User: The target is a DUF952 domain-containing protein from Anaerolineae, possibly just one domain of it, and the binder is a nanobody.

Target: MNIYHIVTAGTWREALEYGTYNADTLKNEGFIHCCTLTQIAGVKEMWFKGISDLLQLEIDPQLLSSDLKYEDSHQTGELFPHIYGPLNLDAVIKVTVCE

Starting nanobody: QVQLQESGGGLVQAGGSLRLSCAASGRTSSTKTVGWFRQAPGKEREFVAAVLINIGYTYNADSVKGRFTISRDNAKNTVSLQMNSLKPEDTAVYYCAAVERRRIKMEAFPYWGQGTQVTVSS

In silico complex, binder last:
Amino acid sequence: MNIYHIVTAGTWREALEYGTYNADTLKNEGFIHCCTLTQIAGVKEMWFKGISDLLQLEIDPQLLSSDLKYEDSHQTGELFPHIYGPLNLDAVIKVTVCE
Amino acid sequence: QVQLQESGGGLVQAGGSLRLSCAASGRTSSTKTVGWFRQAPGKEREFVAAVLINIGYTYNADSVKGRFTISRDNAKNTVSLQMNSLKPEDTAVYYCAAVERRRIKMEAFPYWGQGTQVTVSS
């Protein structure tokens, strides 16, 4: 099933200029944080409250060039999809403006 | 190989509108980004707007945000630029460009149209 990533419009613009998306967490944690469709609302509330200009990237896992793992890295009792490497932009199949 | 042809340029008074079209032909199935660029006399060519063809995401330069709208019609292999609230500083030759990657950096675009003149009189 498709997975999702929340990013600012500015960061997405930089990824389009660079040619791949390399979240800061790749350097700090080794992977890009994603979520499932049902996890999106909670992720927005917990991590993105009060931040404007957000985009929701819908990602097809079959198009990813990097490894995908479902993990509970924050001890929440819930597994989240993690992309271990750069996000190839062709894997993004939809971009939606967040409220 | 992709061939691009712009149309819709012309003379318009300040505050007016124009709609540019970019028709793509040839091997268009691998095109991932179409952009509009412009070049005013004595200035370097600059980015105006782009669309990611298969997903429809659009991006506008700050100088035209809120005034210009890029759109696509994949069935007709065309991309349009609706230009509203035109100003004399929008006077330029407008170029359509295409690339086989999701990129908006001008240097990444190998395919370019011949350009269409837009002149905005005060």
């Amino acid at each position: 099933m498709n997975i999702y990533h929340i990013v600012t419009a500015g960061t997405w613009r930089e990824a389009l200029e660079y040619g791949t998306y390399n979240a800061d967490t790749l350097k700090n944690e080794g992977f890009i944080h994603c979520c499932t469709l049902t996890q999106i609302a909670g992720v927005k509330e917990m991590w993105f409250k009060g931040i404007s200009d957000l985009l929701q990237l819908e990602i097809d896992p079959q198009l990813l060039s990097s490894d995908l793992k479902y993990e509970d890295s924050h001890q929440t009792g819930e597994l989240f999809p993690h992309i271990y490497g750069p996000l190839n932009l062709d894997a993004v199949i939809k971009v939606t403006v967040c409220e | 190989q992709v061939q691009l042809q712009e149309s819709g340029g012309g003379l318009v008074q300040a505050g007016g509108s124009l709609r540019l079209s970019c028709a793509a032909s040839g091997r268009t199935s691998s095109t991932k980004t179409v952009g509009w660029f412009r070049q005013a006399p004595g200035k370097e060519r600059e980015f105006v707007a782009a669309v990611l063809i298969n997903i429809g995401y659009t991006y506008n330069a700050d100088s035209v945000k809120g005034r210009f709208t890029i759109s696509r019609d994949n069935a007709k292999n065309t991309v349009s630029l609706q230009m509203n609230s035109l100003k004399p500083e929008d006077t330029a030759v407008y170029y359509c460009a295409a690339v086989e990657r999701r990129r908006i950096k001008m240097e990444a675009f190998p395919y370019w149209g011949q350009g269409t003149q837009v002149t905005v009189s005060s």

What does the site look like?

Model: It spans the target's helical Trp12, Arg13, Leu16 and Glu17, helical Leu89 and Asp90, loop residue Val92, and a strand from Ile93 to Val97. The nanobody meets it mainly through CDR2 and CDR3, with residues numbered sequentially rather than by an antibody scheme. All structures and outcomes here come from computation, not measurement.

User: What does R102N do in CDR3?

Model: Predicted binding is improved. Arg102 forms a salt bridge with target Asp90 and hydrogen bonds to the Leu89 and Val92 backbones. Asn102 keeps the Leu89 bond and reaches Asp90 through a backbone hydrogen bond, while binder Ile55 gains target Lys94 and Val95. The shorter side chain may allow a closer fit. This design becomes the parent sequence.

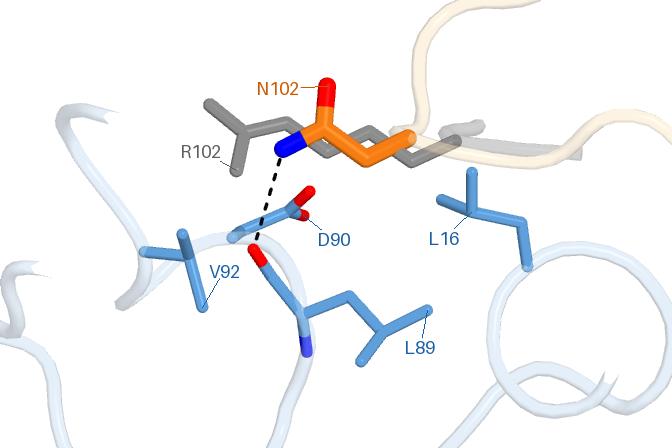
R102N near Leu89, Asp90 and Val92, with the old side chain gray, the new orange and target residues blue. Each close-up shows one of several predicted models, with close polar atoms joined by dashes; the text goes by what most predictions agree on, which may be fewer bonds.

User: And K105Y, also in CDR3?

Model: Predicted affinity is lower. Lys105 rests against target Glu17, where a positive charge plausibly suits better than an aromatic ring. The variant has no reliable pose, and the parent sequence stays.

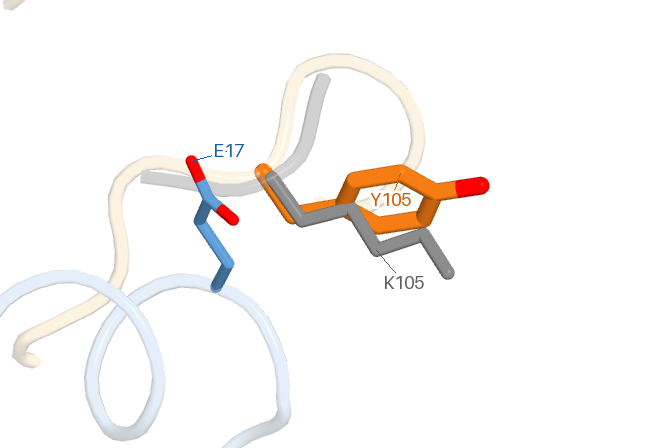
K105Y beside target Glu17.

User: What about Y59F with I104P?

Model: Predicted binding is sharply reduced, with no dependable pose. In CDR2, Tyr59 hydrogen bonds to target Arg13, while CDR3's Ile104 pairs backbones with Leu16. Phenylalanine lacks the hydroxyl and proline the backbone NH, so either mutation could be responsible.

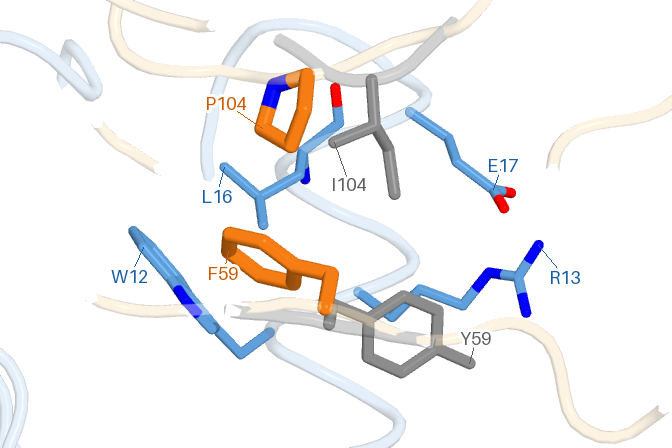
Y59F and I104P laid onto the earlier pose, near target Trp12, Arg13, Leu16 and Glu17.

User: How does Y57D with I104G fare?

Model: Predicted affinity is much lower, and the placement is uncertain. CDR2's Tyr57 covers target Trp12, Leu16, Leu55 and Val95, an unlikely home for a charge. Glycine also removes Ile104's side chain beside Leu16 and Glu17. The two effects cannot be separated.

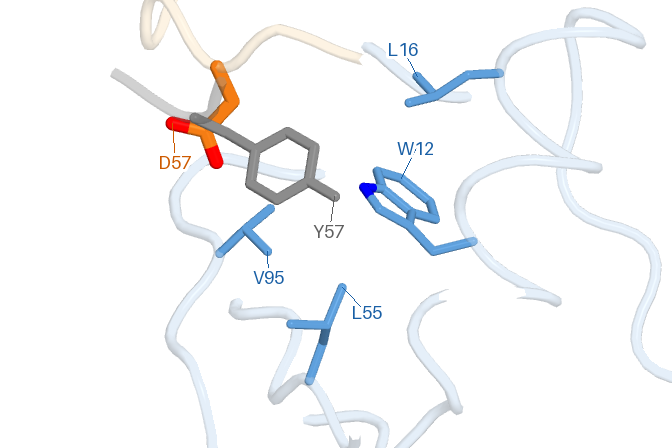
Y57D among target Trp12, Leu16, Leu55 and Val95.

User: What happens with L52F in CDR2?

Model: Predicted binding is greatly reduced. Leu52 touches target Leu16, and a rigid ring may crowd that spot, though no trustworthy pose shows it.

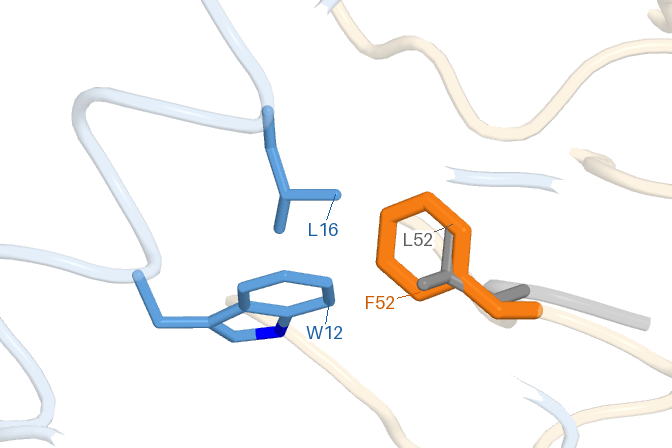
L52F near target Trp12 and Leu16.

User: And I55P together with R101Q?

Model: This design has lower predicted affinity and no settled pose. CDR2's Ile55 lies along target Val92 through Val95, and CDR3's Arg101 grazes Asp90. Proline may distort the loop, and glutamine drops a charge, but neither is tested alone.

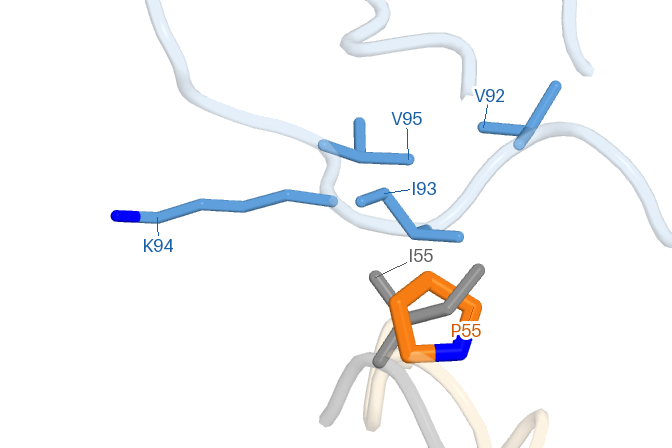
I55P alongside target Val92, Ile93, Lys94 and Val95.

User: What about I55G?

Model: Predicted binding is heavily reduced, and the model cannot place the binder confidently. Glycine removes the side chain lying on that strand and probably loosens CDR2.

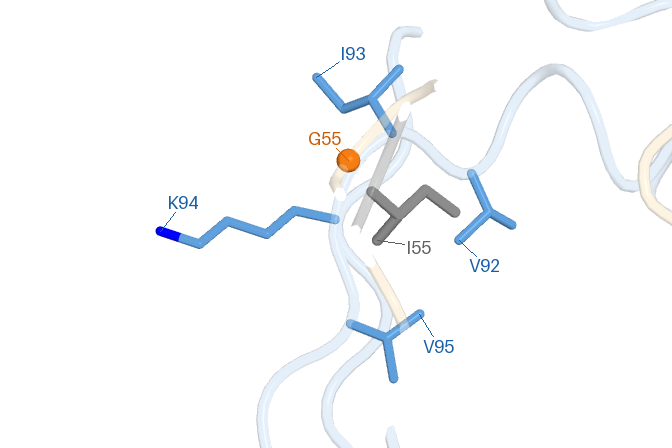
I55G beside target Val92 through Val95.

User: What does N102W do?

Model: Predicted binding is essentially unchanged. Trp102 gives up asparagine's hydrogen bonds to target Leu89 and Asp90, but bonds to the Val92 backbone and nestles among Trp12, Leu89, Val92 and Val95. Binder Arg101 gains a salt bridge to Asp90, while Tyr59 loses its Arg13 hydrogen bond. The trades seem to cancel, and Asn102 stays.

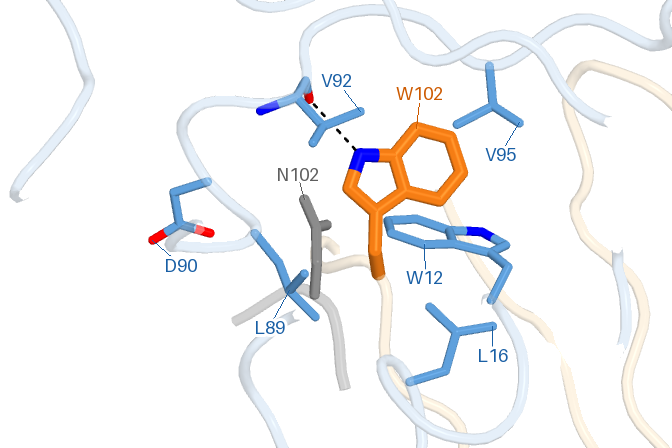
N102W among target Trp12, Leu89, Asp90, Val92 and Val95.

User: And I55L?

Model: Predicted affinity is about the same. Leucine, similar in size and greasiness, covers the same target stretch as isoleucine. Binder Lys32 loses touch with Asp90, at little apparent cost.

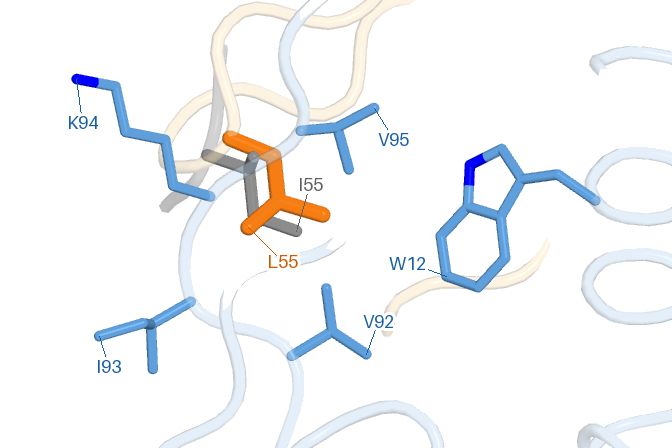
I55L against target Val92 through Val95.

User: How about R101N?

Model: Predicted binding is strongly reduced, with no convincing pose. Arg101 only brushes target Asp90, so direct contacts hardly explain this. Its charge or its role in shaping CDR3 may matter.

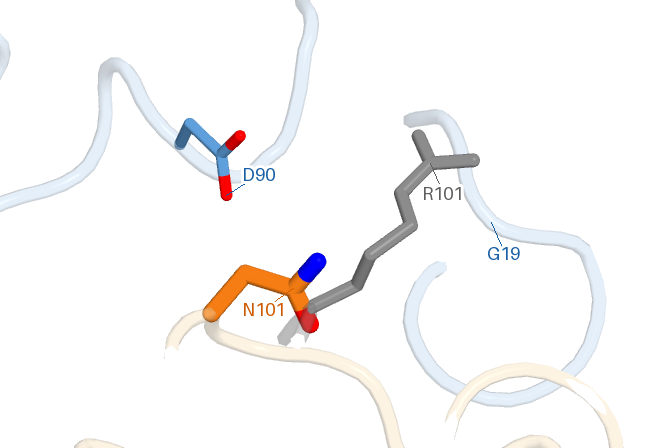
R101N near target Gly19 and Asp90.

User: What does I53V change in CDR2?

Model: Predicted binding is effectively unchanged. Neither residue makes steady contact with the target.

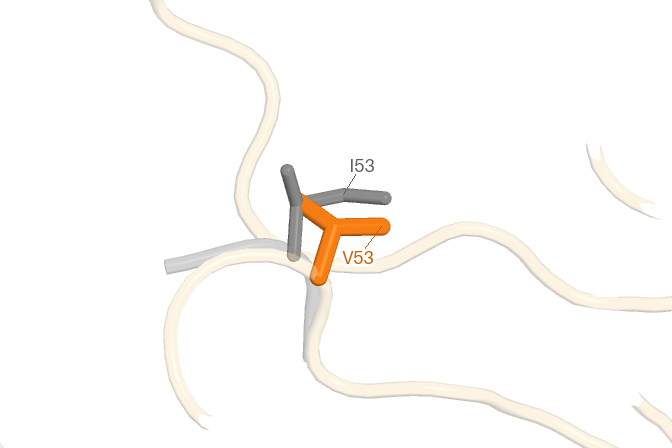
I53V, with no target residue close enough to draw.

User: And R101K?

Model: Predicted affinity holds level. Lysine skims target Asp90 as arginine does. Set beside the asparagine result, this suggests a need for a long, positive side chain. The parent sequence still carries only R102N.

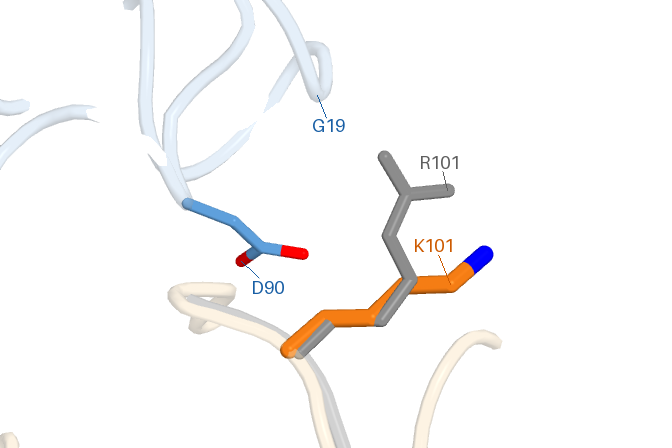
R101K near target Gly19 and Asp90.

User: What happens with I55D?

Model: Predicted affinity is far lower, and the pose is unreliable. Despite target Lys94 nearby, a carboxylate probably fits poorly where isoleucine meets Val92, Ile93 and Val95.

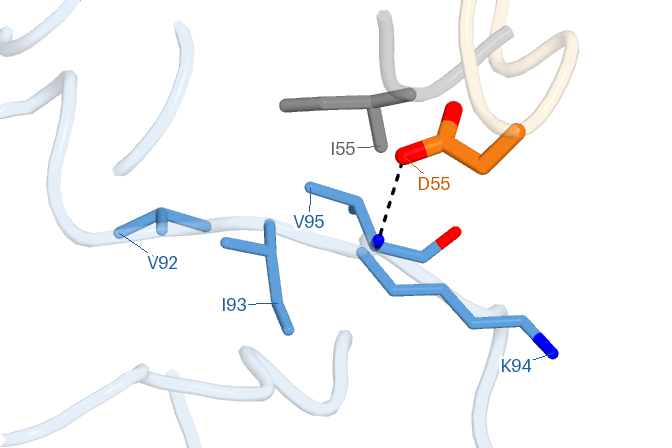
I55D next to target Val92 through Val95.

User: And I55A?

Model: Predicted binding is greatly improved. Ala55 sheds isoleucine's broad packing, keeps touching target Lys94, and forms a backbone-to-backbone hydrogen bond with Val95. Binder Tyr59 shifts from Arg13 to Trp12 and Leu16. A methyl group may let the loop approach the strand without glycine's floppiness or aspartate's charge. This becomes the parent sequence.

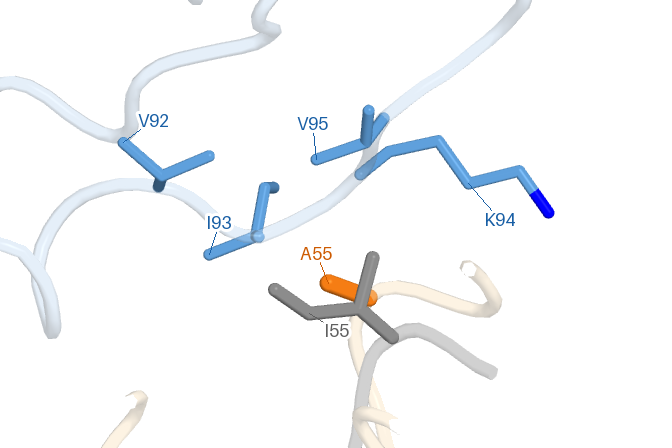
I55A along target Val92 through Val95.

User: What about N102L?

Model: Predicted binding is reduced by a wide margin. In this parent sequence, Asn102 hydrogen bonds with the target at Leu89, Asp90 and Val92, whereas Leu102 merely touches Val92. Arginine, asparagine and tryptophan can all donate side-chain hydrogen bonds, which may be what leucine lacks. Asn102 stays.

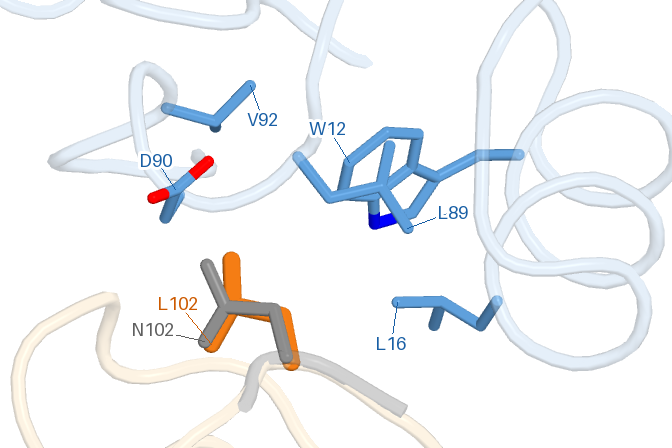
N102L near target Trp12, Leu89, Asp90 and Val92.

User: How do T33I and N54E fare together?

Model: Predicted affinity is higher. In CDR1, Thr33 has no steady contact, but Ile33 reaches target Leu16 as binder Leu52 leaves it. In CDR2, Asn54 grazes Ile93, whereas Glu54 lies against the oppositely charged Lys94. Binder Tyr57 and Tyr59 also gain hydrogen bonds to target Asp53 and the Ala9 backbone, respectively. Neither mutation can be credited alone, and both are kept.

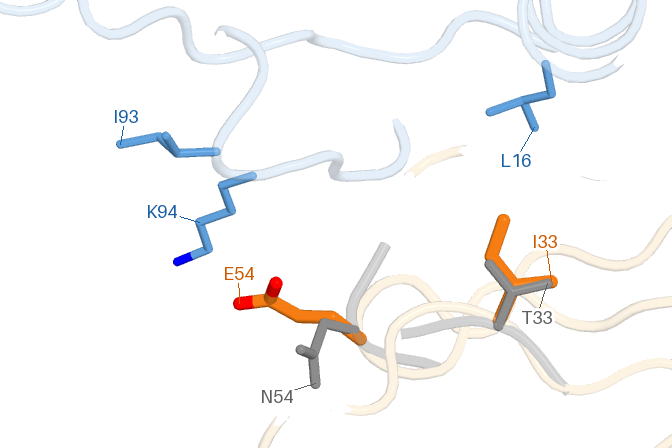
T33I and N54E near target Leu16, Ile93 and Lys94, with the old binder laid onto the new pose.

User: Which design comes out best overall?

Model: The one carrying T33I, N54E, I55A and R102N. Its modelled interface is confident, and its predicted binding is much improved over the start.

Final nanobody: QVQLQESGGGLVQAGGSLRLSCAASGRTSSTKIVGWFRQAPGKEREFVAAVLIEAGYTYNADSVKGRFTISRDNAKNTVSLQMNSLKPEDTAVYYCAAVERNRIKMEAFPYWGQGTQVTVSS

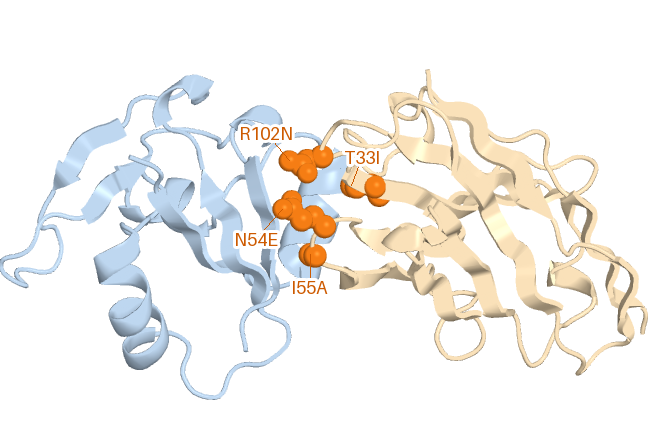
The final complex, with the target pale blue, the binder pale orange and side chains that differ from the start as orange spheres.

User: So what does this target want from a binder?

Model: The predictions favor alanine at binder position 55, against the target strand around Val95, and a hydrogen-bond donor at 102, such as asparagine, facing the Leu89 and Val92 backbones. They favor arginine or lysine at 101 near Asp90, and Lys105 over tyrosine near Glu17.

Binder Tyr57, Tyr59, Arg103 and Ile104 also carry the modelled interface, though none is tested alone. The tyrosines offer packing and hydrogen bonds around target Ala9, while the other two hold Leu16 and Glu17. Nonpolar Ile33 and acidic Glu54 are favored as a pair.

The predictions argue against glycine or aspartate at 55, phenylalanine at 52, asparagine at 101 and leucine at 102. Proline at 55, aspartate at 57, and proline or glycine at 104 are suspect, but appear only in paired mutations.